Designing a nanobody against a phage gp6-like head-tail connector protein

Our target is the phage gp6-like head-tail connector protein from Carnobacteriaceae.

Target sequence: MNTNDLIAELLPKVKRHLRITWEYQDDEVKDMVEEGMAYFESIAGPCDFEQGLALTLLKDYCRYYWNGSVSFFEENYRHMLLNLQITNAKKRVER

Starting nanobody, numbered sequentially along the chain: QVQLQESGGGLVQAGGSLRLSCAASGNPKDLYVLGWYRQAPGKEREFVAAISRLGDTKYADSVKGRFTISRDNAKNTVYLQMNSLKPEDTAVYYCASLISLYWGQGTQVTVSS

Every structure and binding effect here is a computed prediction, and none has been measured.

Design 1. We set the D56I/K58R variant against the starting nanobody, our first template, and its predicted binding is indistinguishable. In CDR2, D56 forms a salt bridge with target R78 and a hydrogen bond with target H79. Isoleucine gives up both bonds, but still rests against those residues and adds target L82. R58 keeps the lysine's contact with target I86, also reaches L82, and hydrogen-bonds to target N83. Gains and losses seem to cancel, and we keep the template.

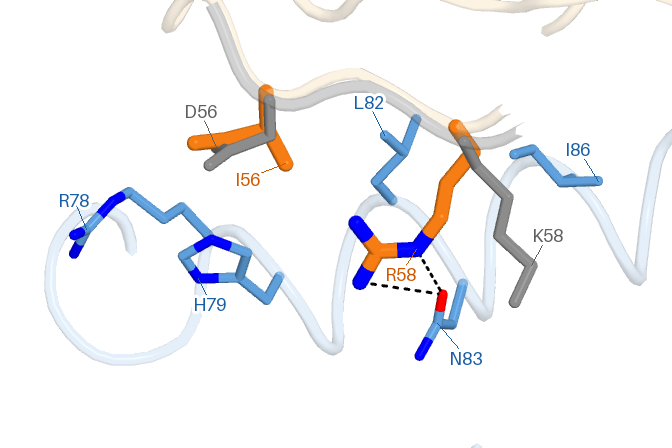
D56I/K58R near target R78, H79, L82, N83 and I86, with old side chains in gray, new ones in orange and target residues in blue. Only one of the repeated predictions is pictured each time, with dashes for its possible hydrogen bonds; some don't hold up in repeat predictions, and the text doesn't count them.

Design 2. Relative to the template, I99V is predicted to bind far better. This CDR3 residue keeps its contact with target I43 and its backbone hydrogen bond to target R92, while exchanging target Q85 for A44. Elsewhere, the nanobody's Y32 gains a hydrogen bond to target E74, and its L54 settles against the same glutamate. Valine is one carbon smaller, so it may let the loops seat more snugly. This becomes our template.

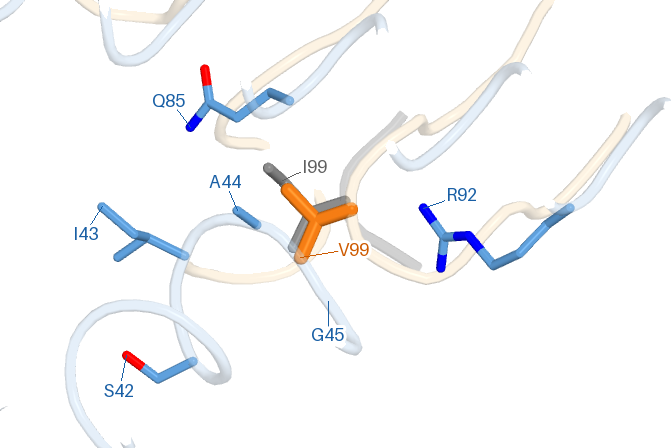
I99V beside target I43, A44, Q85 and R92.

Design 3. With L98K in place, predicted binding is far weaker than for the template. L98, in CDR3, lies against target I86 and A89, with a backbone hydrogen bond to target R92. The lysine variant cannot be placed reliably, so we have no new contacts to read. A charge is probably costly on this nonpolar patch, and we keep leucine.

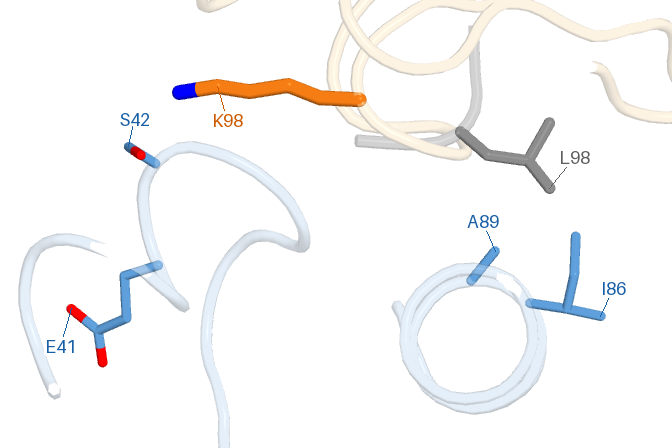
L98K with target E41, S42, I86 and A89.

Design 4. Incorporating K29N/S100W is expected to boost affinity. In CDR1, K29 only grazes target S42, whereas asparagine sits against target I43. In CDR3, S100 only brushes target R92, whereas tryptophan lies on target G45 and P46. Two marginal contacts become firmer, though we cannot divide the credit. Both mutations enter the template.

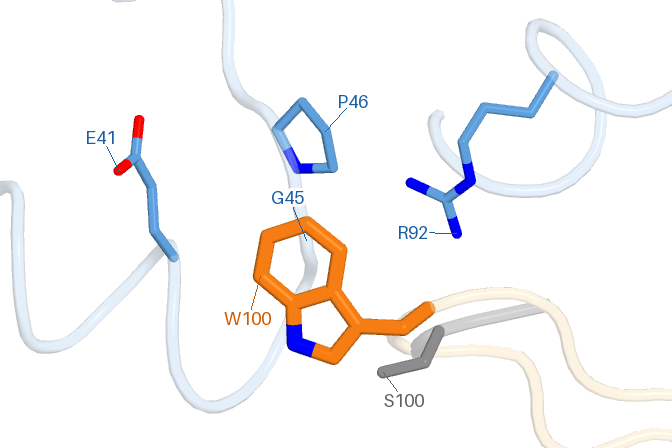
S100W with target E41, G45, P46 and R92.

Design 5. Predicted binding with L54P worsens. L54, in CDR2, spans target E74 and R78 and makes a backbone hydrogen bond to R78. Proline preserves the R78 interactions but no longer reaches E74, and the nanobody's neighboring R53 loses its salt bridge to that glutamate. Weakening this hold on E74 is the likely cost, so leucine stays.

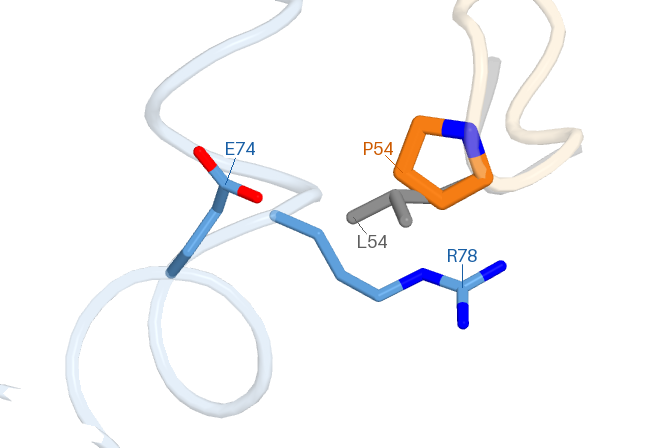
L54P beside target E74 and R78.

Design 6. When we compare the L54A variant with the template, its computed binding is far inferior. Alanine also keeps the R78 interactions on the target and falls short of E74, which again suggests that leucine's reach matters. The contacts do not explain why alanine fares worse than proline. We leave the template alone.

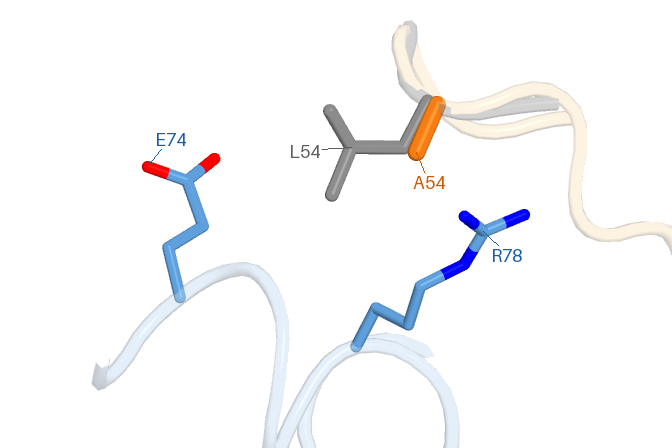
L54A beside target E74 and R78.

Design 7. Relative to the template, Y32R is predicted to bind worse. Y32, in CDR1, touches target I43, E74 and Q85 and hydrogen-bonds to E74. Arginine keeps I43 and forms a salt bridge with E74, but Q85 is lost, as is the bridge from the nanobody's R53. So one salt bridge simply replaces another, and a few contacts gained elsewhere apparently cannot make up for the ring. We keep tyrosine.

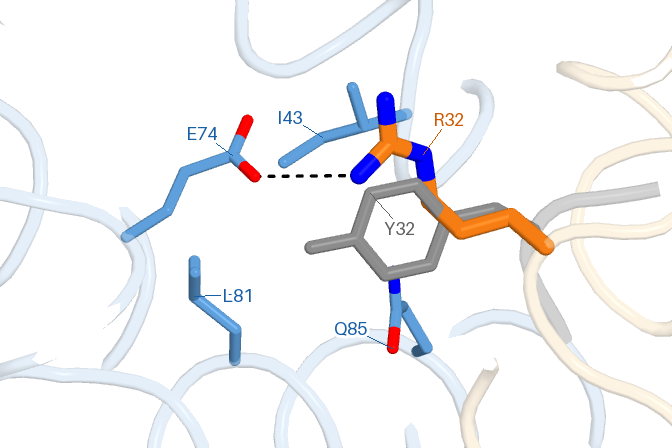
Y32R among target I43, E74, L81 and Q85.

Design 8. With Y32S/G55L/V99L in place, modelled binding is far weaker than for the template. Serine loses the tyrosine's contacts except for a glancing one with target Q85, and the nanobody's R53 again parts from target E74. In CDR2, G55 only skims target R78, and leucine there finds no lasting partner. L99 retains the valine's contacts and adds target S42. Losing the tyrosine is a plausible cause, but three mutations change together. We keep none.

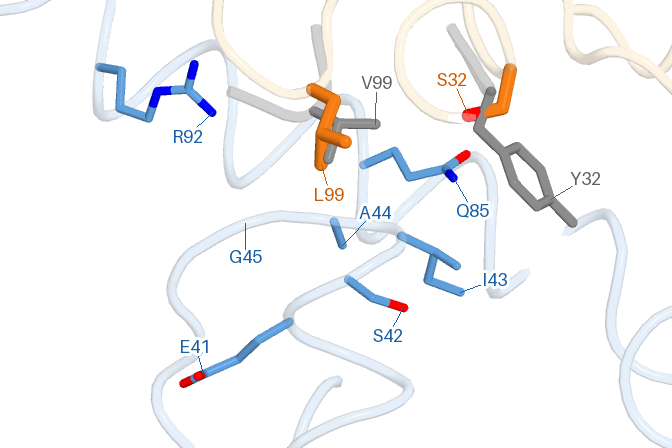
V99L and Y32S with target S42, I43, A44, Q85 and R92.

Design 9. Introducing K58L/V99F is predicted to reduce affinity sharply. In the template, K58 touches target I86, and V99 fits against target I43 and A44. The variant yields no dependable arrangement on the target. Phenylalanine may be too bulky where valine outdoes isoleucine, but we cannot rule out the change at 58. The template stands.

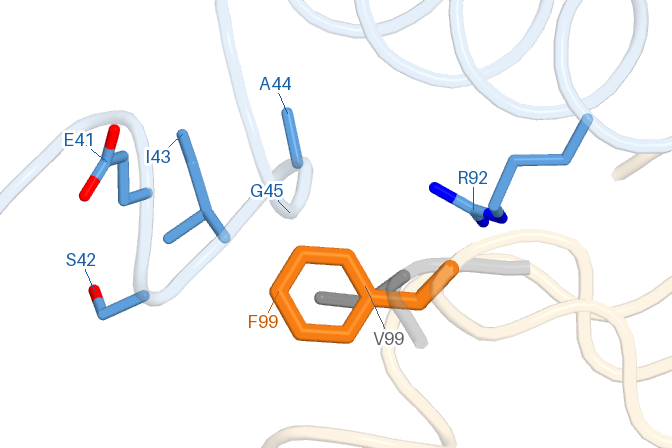
V99F with target S42, I43, A44 and R92.

Design 10. Computed binding with L54D worsens greatly. Where leucine lies across target E74 and R78, aspartate brings a negative charge close to E74, and the nanobody's D56 loses its hydrogen bond to target H79. Repulsion probably compounds the loss of leucine's packing, so we discard the mutation.

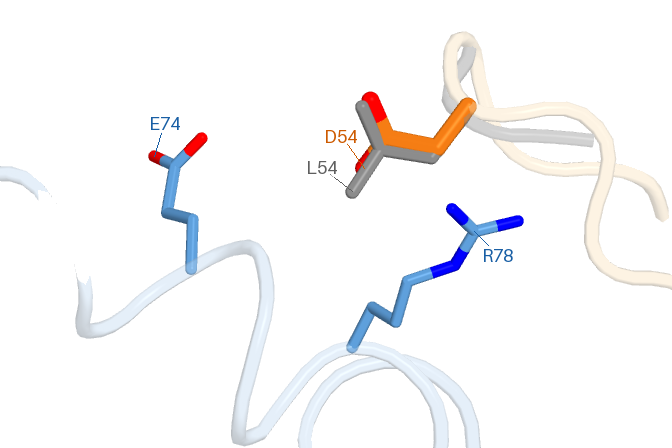
L54D beside target E74 and R78.

Design 11. We set the T57K variant against the template, and predicted binding is indistinguishable. Threonine and lysine alike make only a faint contact with target L82, so this CDR2 side chain appears to contribute little. We keep threonine.

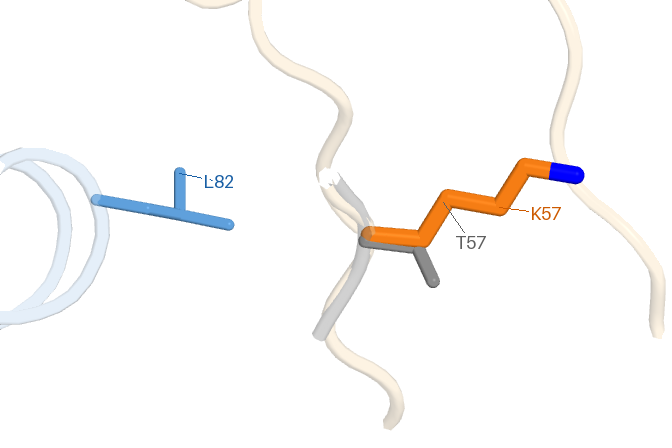
T57K near target L82.

Design 12. Relative to the template, A50W/W100T is expected to bind far worse. A50, in CDR2, sits against target I86, and W100 covers target G45 and P46. No trustworthy complex emerges for the variant. Tryptophan may crowd a space that suits alanine, while threonine removes a broad surface at 100, and we cannot separate the two effects. Neither goes forward.

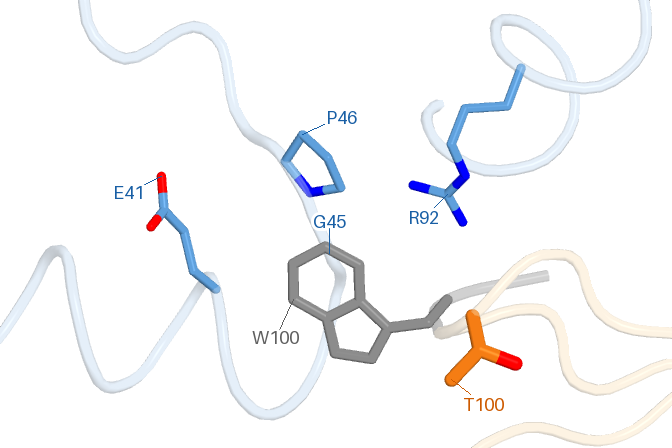
W100T, with the variant laid onto the earlier design's pose, near target E41, G45, P46 and R92.

Design 13. With D56Y in place, binding is expected to be weaker than for the template. Tyrosine keeps the hydrogen bond to target H79 and rests against H79 and L82, while the nanobody's K58 gains a hydrogen bond to target N83. But both position 56 and the nanobody's L54 lose their hold on target R78, salt bridge included. The large ring may fit poorly here, and we keep aspartate.

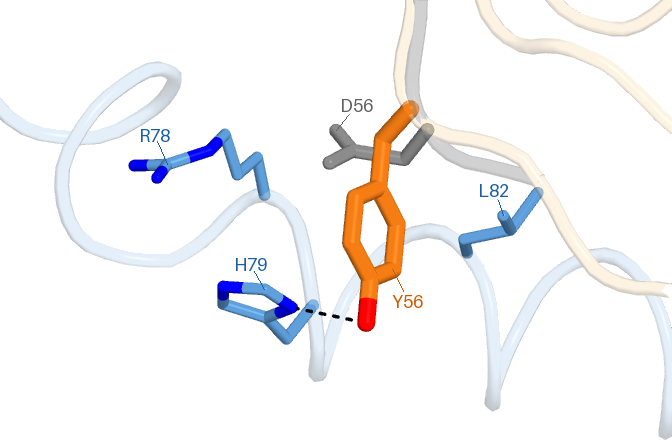
D56Y beside target R78, H79 and L82.

Design 14. Incorporating D56T is predicted to leave affinity about unchanged. Threonine lies against target H79 and L82, and we see the same loss of target R78 and gain of target N83 as with tyrosine. The salt bridge therefore seems dispensable. Contacts alone do not explain the difference from tyrosine, although a compact side chain may fit more easily. The template is unchanged.

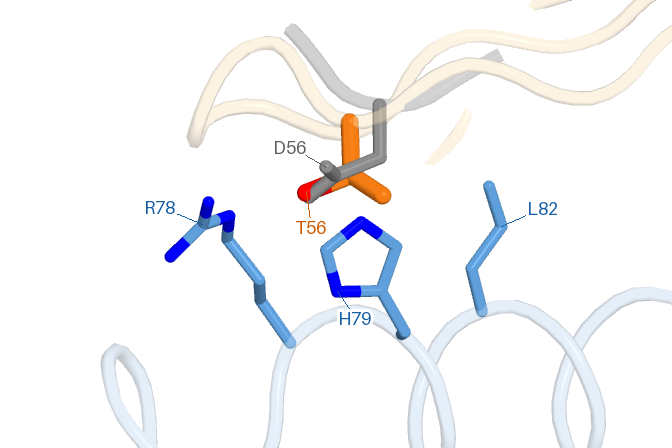
D56T beside target R78, H79 and L82.

Design 15. Modelled binding with Y32L worsens. Leucine keeps target I43 but loses E74 and Q85, and the nanobody's R53 loses its salt bridge, as with every replacement at 32. Tyrosine seems to offer both a broad ring and a hydroxyl that helps organize the contacts around target E74. It stays.

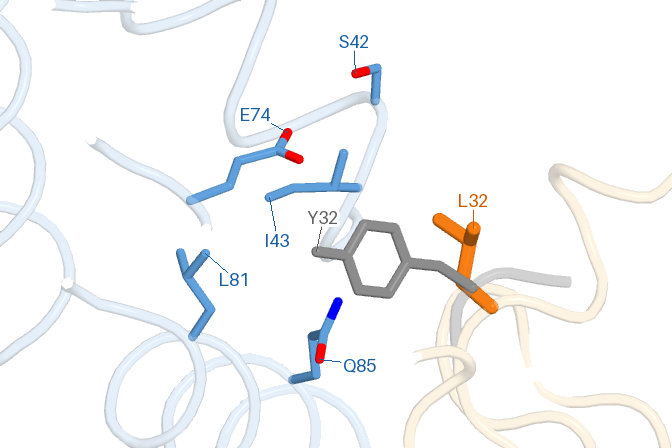
Y32L among target I43, E74, L81 and Q85.

Design 16. We compare the D56V/K58V/W100K variant with the template, and its predicted binding is superior. V56 trades the aspartate's polar bonds for packing against target R78, H79 and L82, and V58 adds target L82 to the existing contact with I86. K100 gives up target G45 and P46 and only brushes R92. The nanobody also loses A50's contact with target I86 and L54's backbone hydrogen bond to target R78. The paired valines plausibly suit the nonpolar surface, but no mutation is isolated. We carry all three forward.

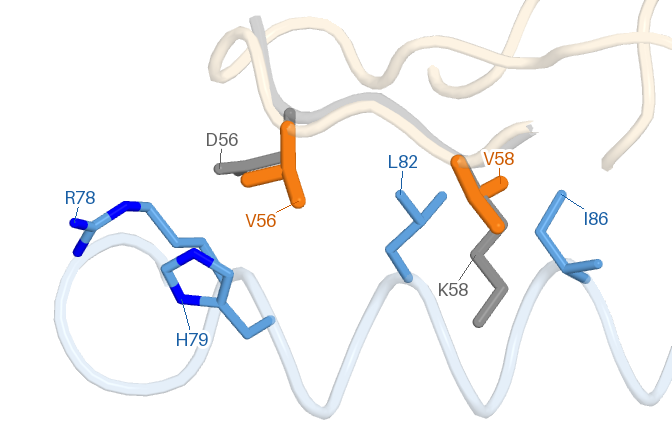
D56V and K58V against target R78, H79, L82 and I86.

Design 16 is our best overall, carrying K29N/D56V/K58V/I99V/S100K relative to the start. Its interface is modelled with confidence, and it is predicted to bind far better than the starting nanobody.

Final sequence: QVQLQESGGGLVQAGGSLRLSCAASGNPNDLYVLGWYRQAPGKEREFVAAISRLGVTVYADSVKGRFTISRDNAKNTVYLQMNSLKPEDTAVYYCASLVKLYWGQGTQVTVSS

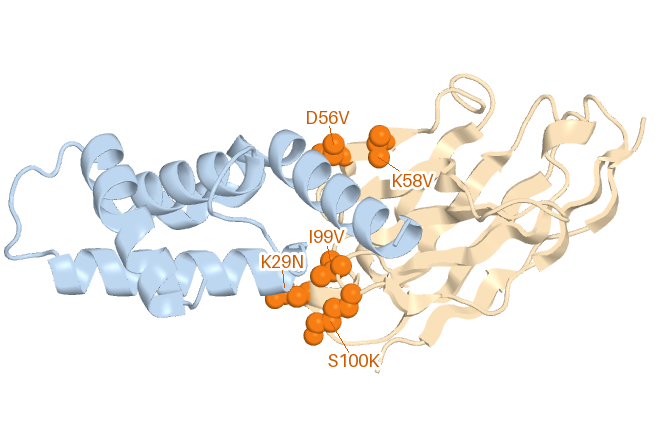
The whole final complex, with the target in pale blue, the nanobody in pale orange and side chains that differ from the start as orange spheres.

So what does this target want? The predictions favor close nonpolar packing on its helices, with polar anchors at its E74 and R92. In CDR3, they favor valine at 99 against target I43 and A44, and leucine at 98 against target A89, both with backbone hydrogen bonds to target R92. Around target E74, they favor tyrosine at 32 and leucine at 54, alongside the salt bridge from the nanobody's R53. Compact valines at 56 and 58 suit the surface around target L82, though we see them only in combination. The nanobody's Y37, L101 and W103 cover target V93 but remain untested, while positions 57 and 100 appear more forgiving.

The predictions argue against lysine at 98, a shorter or acidic residue at 54, replacing tyrosine at 32, and tyrosine at 56. More tentatively, since those mutations come with others, they also discourage bulky side chains at 50 and 99.